The target is a putative site-specific integrase-resolvase from Haloechinothrix halophila.

Target sequence: MSALLDDHGRLTKDEIESLPRVLTPSEFARLFGVGKSTVYDAIGTGRLPIEPIRIGNRWMFPTLPVIRLLGYEADRAAAEEGR

Starting minibinder sequence: SEEDDARTQPPEFKSPENRRKAEEIIAIRRRYRRLARAAADDEAELYRTMRELRREMAPFIPDPELLIWTMLLMASVEHRIERLLRRIRRRRAQ

Predicted starting complex, target first:
Amino acid sequence: MSALLDDHGRLTKDEIESLPRVLTPSEFARLFGVGKSTVYDAIGTGRLPIEPIRIGNRWMFPTLPVIRLLGYEADRAAAEEGR
Amino acid sequence: SEEDDARTQPPEFKSPENRRKAEEIIAIRRRYRRLARAAADDEAELYRTMRELRREMAPFIPDPELLIWTMLLMASVEHRIERLLRRIRRRRAQ
């Protein structure tokens, strides 16, 4: 899980297809090349274009809207069908 | 937090122009973090700083490749400003 992104922040098709259906704030931070504190600060403002879901004491980001905004939608759709 | 700042690097954007814009967004974040810190006890200046931050980031928001990146970096400064404003208000309530 911790090696899903390279140093350039780019995902391969295989990495996109292996993403979980929801992302933790740590996973979200790694995807966008920012620190985890930046993600938590952004959640606190309520101004993110992806609305996180609260599950118990944890924030989670739905993966599909994130992939859609990054332009990888076609690759993830194929992966979802195979699950 | 220092480790978080040192690791801030834009994703590899498809557009070379957007890679350059990502560096501009980072520079805006740094400047406004500094301005917010300088204005930490000045409520009017913090509100002005927040408005100007949003104005400077606005041109990058319409581009879907830059959208989440821009909102993350802008929000990190907004959150800091909001905390400073709450501190000022708490002091006045005493």

All structures and effects described here come from computational prediction, and none has been measured in an experiment.

Round 1 makes P64G and H79D in the binder's fourth helix. Pro64 grazes target Leu69, while His79 hydrogen-bonds to target Asp41 and rests against it and Gly44. The predicted effect is strongly negative, and no reliable binding mode emerges. Asp79 may repel the target's Asp41, though the flexible glycine could also be responsible.

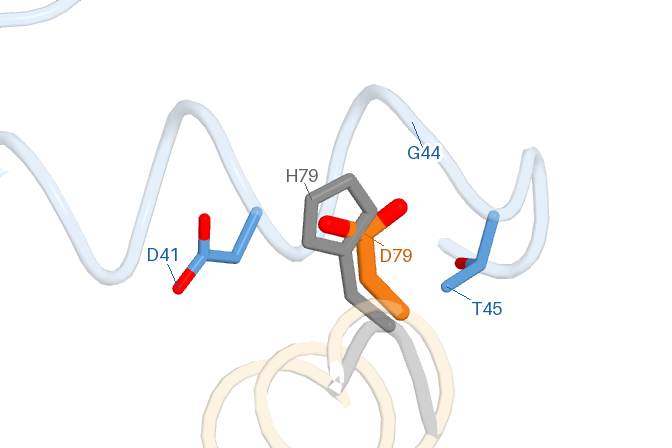
H79D beside target Asp41, Gly44 and Thr45, with the old side chain gray, the new one orange and the target's residues blue. Dashes in these pictures mark polar contacts in a single prediction; some don't hold up in repeat predictions, and the text doesn't count them.

Round 2 combines Q9H, H79Y and E82M. Binder loop residue Gln9 shares a backbone hydrogen bond with target Gly33, His79 meets target Asp41 and Gly44, and Glu82 brushes target Thr45. The predicted effect is positive, making this the incumbent. His9 keeps the backbone bond, Tyr79 lies across target Asp41, Gly44 and Thr45, and Met82 also covers that threonine. Broader packing may outweigh the histidine's lost hydrogen bond, but no mutation can be credited alone.

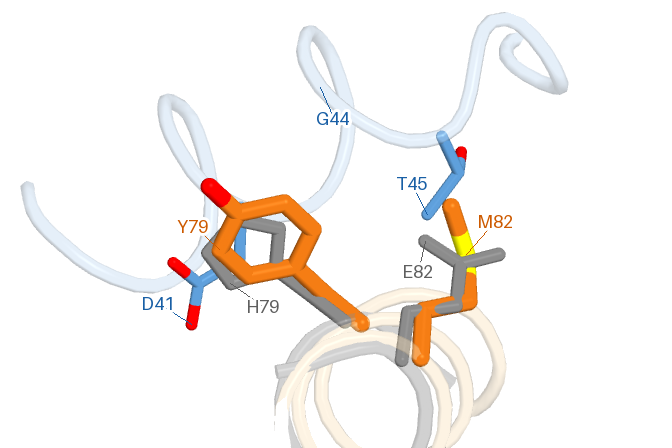
H79Y and E82M with target Asp41, Gly44 and Thr45.

Round 3 tries S76Y in helix 4, where the serine lightly touches target Thr38 and Asp41. The result is a large negative predicted effect, with no dependable placement of the binder. There is probably too little room for a ring.

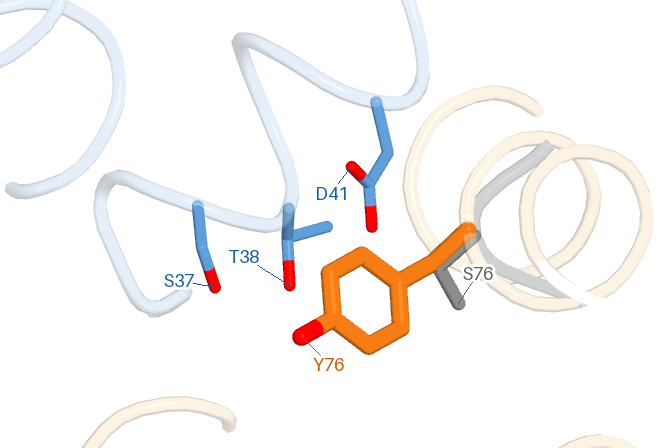
S76Y overlaid on the incumbent's pose, near target Ser37, Thr38 and Asp41.

Round 4 pairs E65L and L73I in the same helix. Glu65 has no consistent partner, and Leu73 skims target Val34. Their predicted effect is negative. Leu65 reaches target Asp7 and His8 and Ile73 stays marginal, while binder Trp69 loses target Val34 and binder Lys14 loses target Arg10. Leucine against a polar loop may be poor compensation.

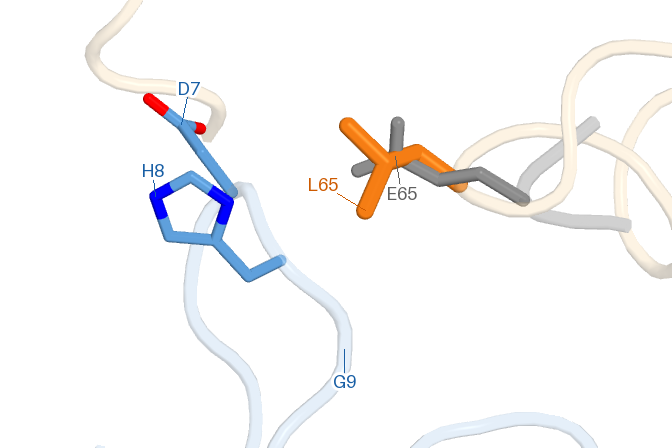
E65L with target Asp7, His8 and Gly9.

Round 5 makes E78S at a helix 4 glutamate that lies against target Arg47 and forms a salt bridge with it. The predicted effect is sharply negative, and the complex becomes uncertain. Serine is short and uncharged, so losing the charge pair is the likely cause.

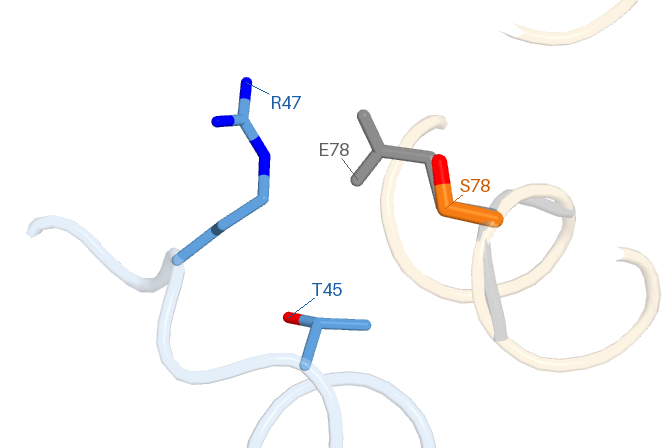
E78S overlaid on the incumbent's pose, near target Thr45 and Arg47.

Round 6 changes the binder's loop with P11M and K14E. Pro11 sits on target Phe32, and Lys14 on target Arg10. Together they have a strongly negative predicted effect and leave no trustworthy contacts to inspect. Either the loss of proline's rigidity or the charge reversal could unsettle the loop.

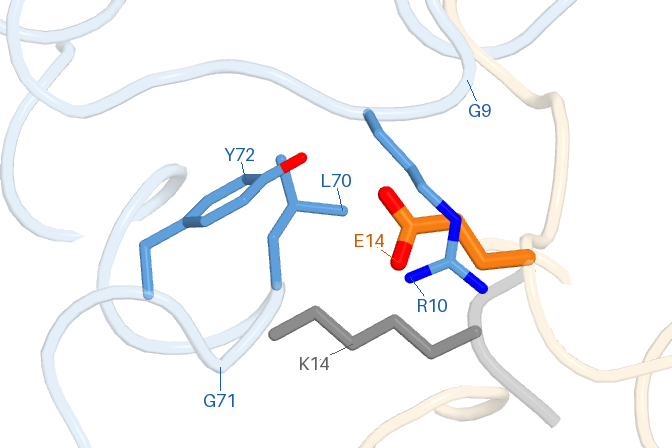
K14E overlaid on the incumbent's pose, near target Gly9, Arg10 and Leu70.

Round 7 brings T8S, E65L and L72M. Loop residue Thr8 just reaches target Gly33, Glu65 lacks a steady contact, and Leu72 in helix 4 nestles among target Phe28, Phe32, Val39 and Leu48. The predicted effect is heavily negative, with the docking unresolved. Flexible methionine may fit that hydrophobic pocket less well than branched leucine, although it is not tested alone.

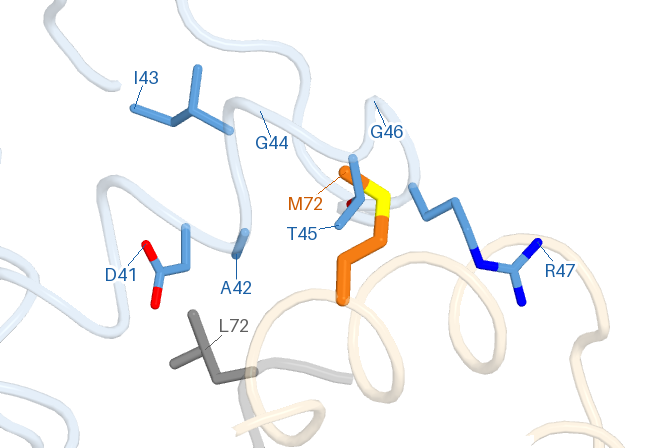
L72M overlaid on the incumbent's pose, with target Ala42, Thr45 and Arg47.

Round 8 tests R19L, I68V and L72M. Arg19 in helix 2 has no regular target partner, Ile68 in helix 4 contacts target Phe32, Ile50 and Leu69, and Leu72 occupies its pocket. A large negative predicted effect follows, without a credible complex. L72M is shared with the previous round, but valine's smaller hydrophobic surface may also contribute.

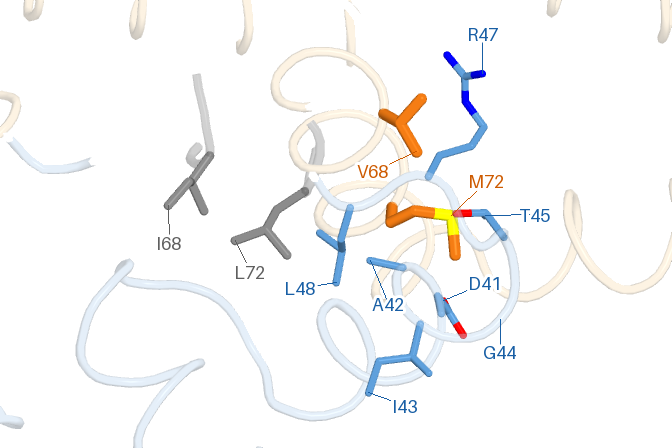
L72M and I68V overlaid on the incumbent's pose, with target Ala42, Arg47 and Leu48.

Round 9 introduces E12R, R54L and L67K. Glu12 in the loop touches target Gly9, Arg54 in helix 3 lies near the like-charged target Arg47, and Leu67 in helix 4 leans on target Pro49. The predicted effect comes out negative. Arg12 meets target Arg10, Leu54 has no stable contact, Lys67 hardly reaches the proline, and binder Met82 leaves target Thr45. Lost packing and a new pairing of positive charges may outweigh the relieved repulsion and the contacts gained elsewhere.

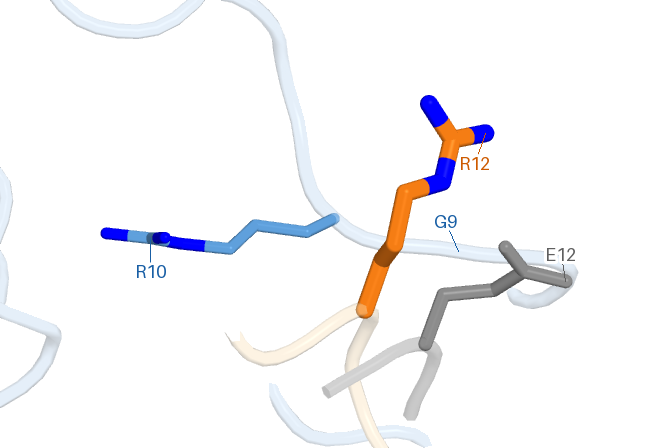
E12R with target Gly9 and Arg10.

Round 10 makes F13W at a loop position with no persistent target contact. Its predicted effect is strongly negative, and the binder cannot be placed with confidence. The contacts do not explain this, though the larger ring might distort the loop.

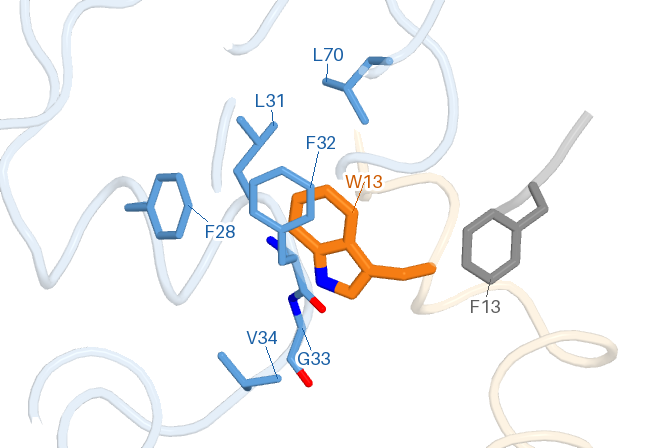
F13W overlaid on the incumbent's pose, near target Leu31, Phe32 and Leu70.

Round 11 applies W69F and M71Y to helix 4. Binder Trp69 touches target Phe32 and Val34, and Met71 lies against target Arg47 and Pro49. The pair has a positive predicted effect and joins the incumbent. Phe69 retains the valine contact, and Tyr71 keeps both of methionine's partners. Binder Ile68 gains target Phe28, and binder Ser76 settles against target Thr38. The helix may seat better, through either mutation or both.

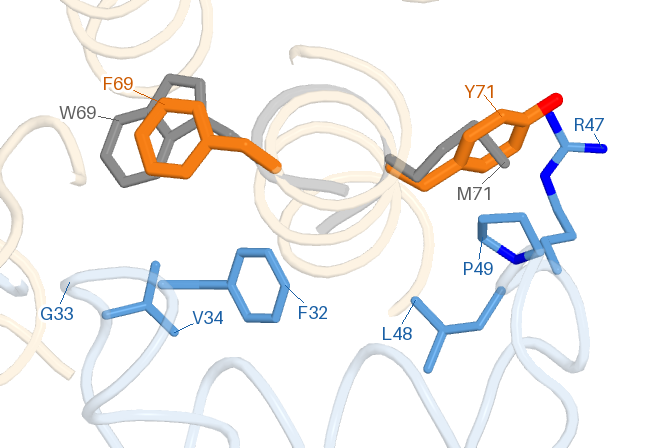
W69F and M71Y with target Phe32, Val34, Arg47 and Pro49.

Round 12 couples H9Q with Y71R. His9 rests on target Gly33 and bonds to its backbone, while Tyr71 covers target Arg47 and Pro49. The predicted effect is severely negative, with no clear binding mode. Since glutamine made the same backbone bond in the starting design, placing arginine beside the target's Arg47 is the likelier problem.

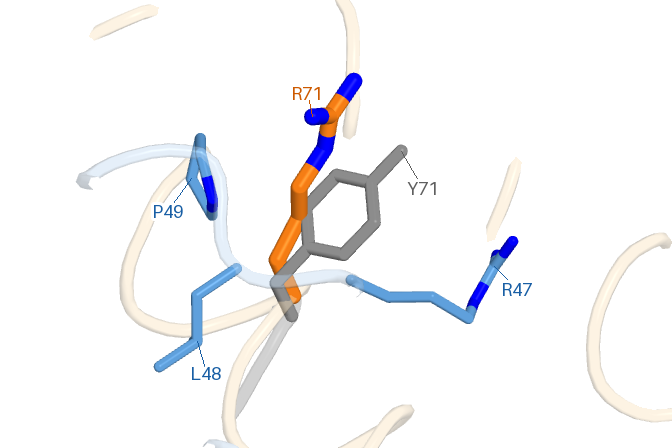
Y71R overlaid on the incumbent's pose, near target Arg47, Leu48 and Pro49.

Round 13 combines P11K, R54Q and I68V. Pro11 contacts target Phe32, Arg54 is close to target Arg47, and Ile68 fits among target Phe28, Phe32, Ile50 and Leu69. This set has a large negative predicted effect and yields no reliable structure of the complex. Both P11K and I68V could loosen packing around target Phe32, but their shares cannot be separated.

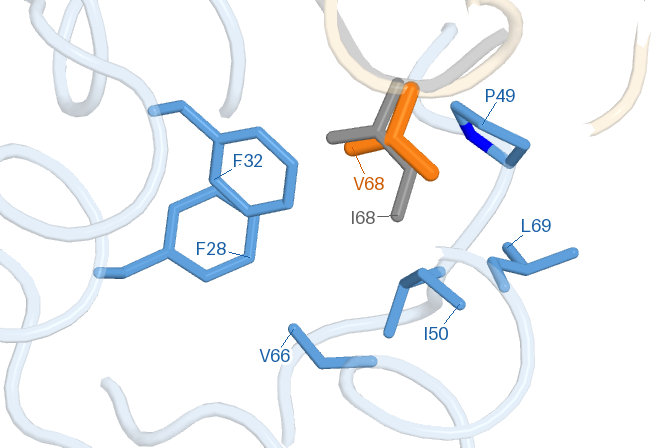
I68V overlaid on the incumbent's pose, near target Phe28, Phe32, Ile50 and Leu69.

Round 14 tries K14F in the loop, where the lysine now only brushes target Leu70 and Gly71. The predicted effect is positive, and the mutation is carried forward. Phe14 itself merely grazes target Gly9, but its neighbor Phe13 gains packing against target Leu11, Leu31 and Phe32. The benefit therefore looks indirect, perhaps from a loop arrangement that presents Phe13 to this hydrophobic patch.

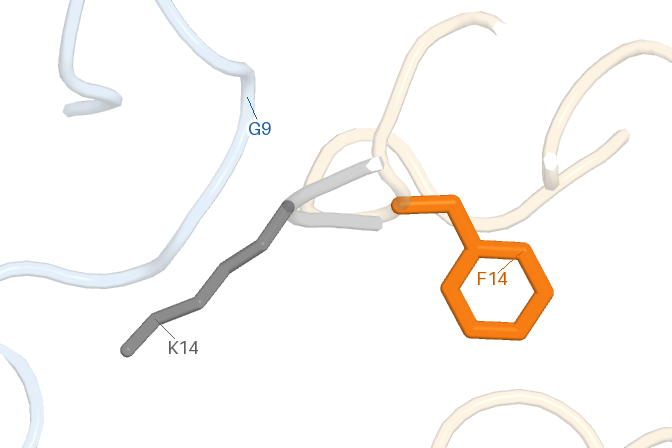
K14F near target Gly9, with the old binder laid onto the new pose.

Round 15 makes S76L, replacing the serine that sits against target Thr38. The predicted effect is strongly negative, leaving the binder's position uncertain. As with tyrosine, added bulk probably prevents helix 4 from approaching closely.

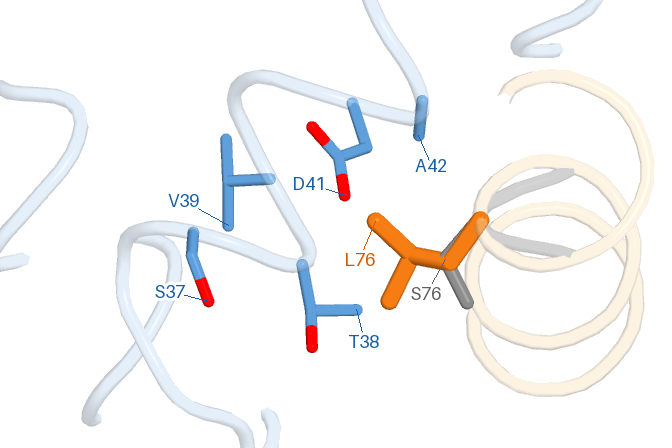
S76L overlaid on the incumbent's pose, near target Thr38, Asp41 and Ala42.

Round 16 pairs H9A with L72W. His9 holds target Gly33, and Leu72 fills the pocket lined by target Phe28, Phe32, Val39 and Leu48. Here the predicted effect is steeply negative, and no convincing complex forms. Alanine can still make a backbone bond, so suspicion falls mainly on tryptophan overfilling the pocket.

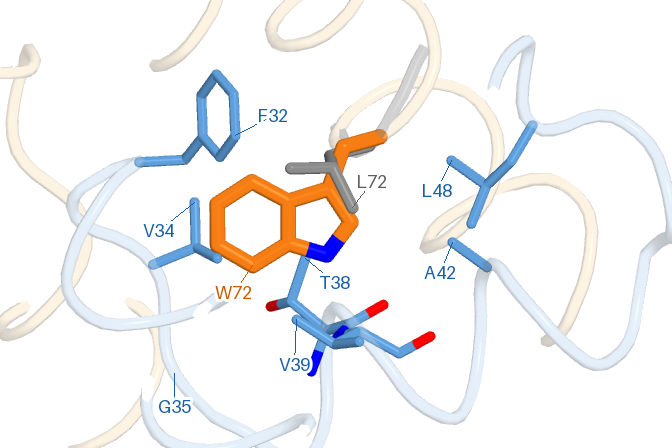
L72W overlaid on the incumbent's pose, near target Phe32, Val39 and Leu48.

Round 17 tests D4T, F14E and I68W. Asp4 in helix 1 hydrogen-bonds to target Ser37, Phe14 skims target Gly9, and Ile68 contacts target Phe28, Phe32, Ile50, Val66 and Leu69. The combination's predicted effect is strongly negative, with no settled docking. A lost hydrogen bond, a rearranged loop and crowding by tryptophan are all plausible causes.

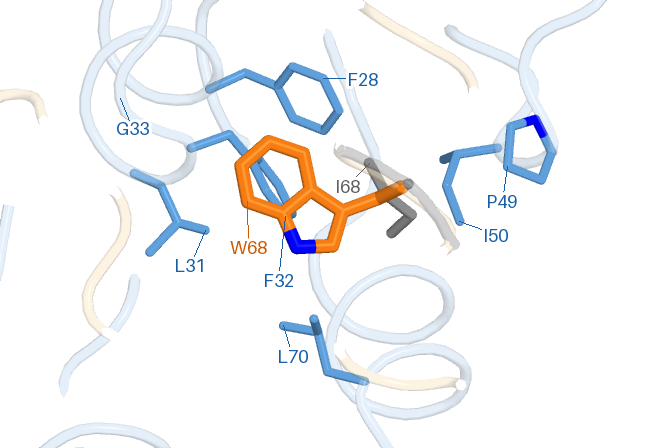
I68W overlaid on the incumbent's pose, near target Phe28, Phe32 and Ile50.

Round 18 makes E65A, where the glutamate now lightly touches target Arg10 and Leu70. The predicted effect is roughly neutral, so the incumbent stays. Ala65 still brushes target Leu70, while binder Leu67 loses target Leu69. The glutamate's charge appears to contribute little.

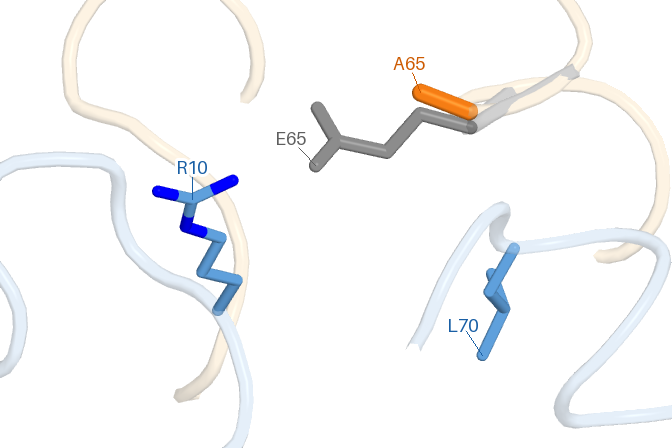
E65A with target Arg10 and Leu70.

The best design overall is the one from round 14, carrying Q9H, K14F, W69F, M71Y, H79Y and E82M. Relative to the start, their combined predicted effect is strongly positive, and the interface is modelled with confidence.

Final sequence: SEEDDARTHPPEFFSPENRRKAEEIIAIRRRYRRLARAAADDEAELYRTMRELRREMAPFIPDPELLIFTYLLMASVEYRIMRLLRRIRRRRAQ

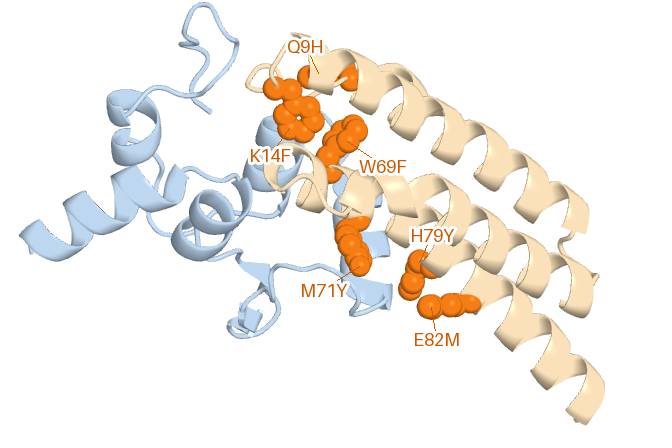
The whole final complex, with the target pale blue, the binder pale orange and side chains that differ from the start as orange spheres.

The predictions favor a binder whose fourth helix sets branched aliphatic side chains, Ile68 and Leu72, into the hydrophobic surface around target Phe28 and Phe32. Around them, binder Leu67 and Tyr71 cover target Pro49, Phe69 meets target Val34, and Tyr79 spans target Asp41, Gly44 and Thr45, although these aromatics arrive only alongside other mutations. Single mutations support an acid at binder position 78 to pair with target Arg47, and a small residue at 76 facing target Thr38. In the binder's loop, the favored arrangement has a backbone bond from position 9 to target Gly33, Pro11 and Phe13 against target Phe32, and phenylalanine rather than lysine at 14.

The clearest things to avoid in the binder are bulk at 76, loss of the acid at 78 and tryptophan at 13. With less certainty, because the mutations come in groups, the predictions also disfavor replacing Pro11, Ile68 or Leu72, adding positive charge at 67 or 71, and placing an acid at 14 or 79.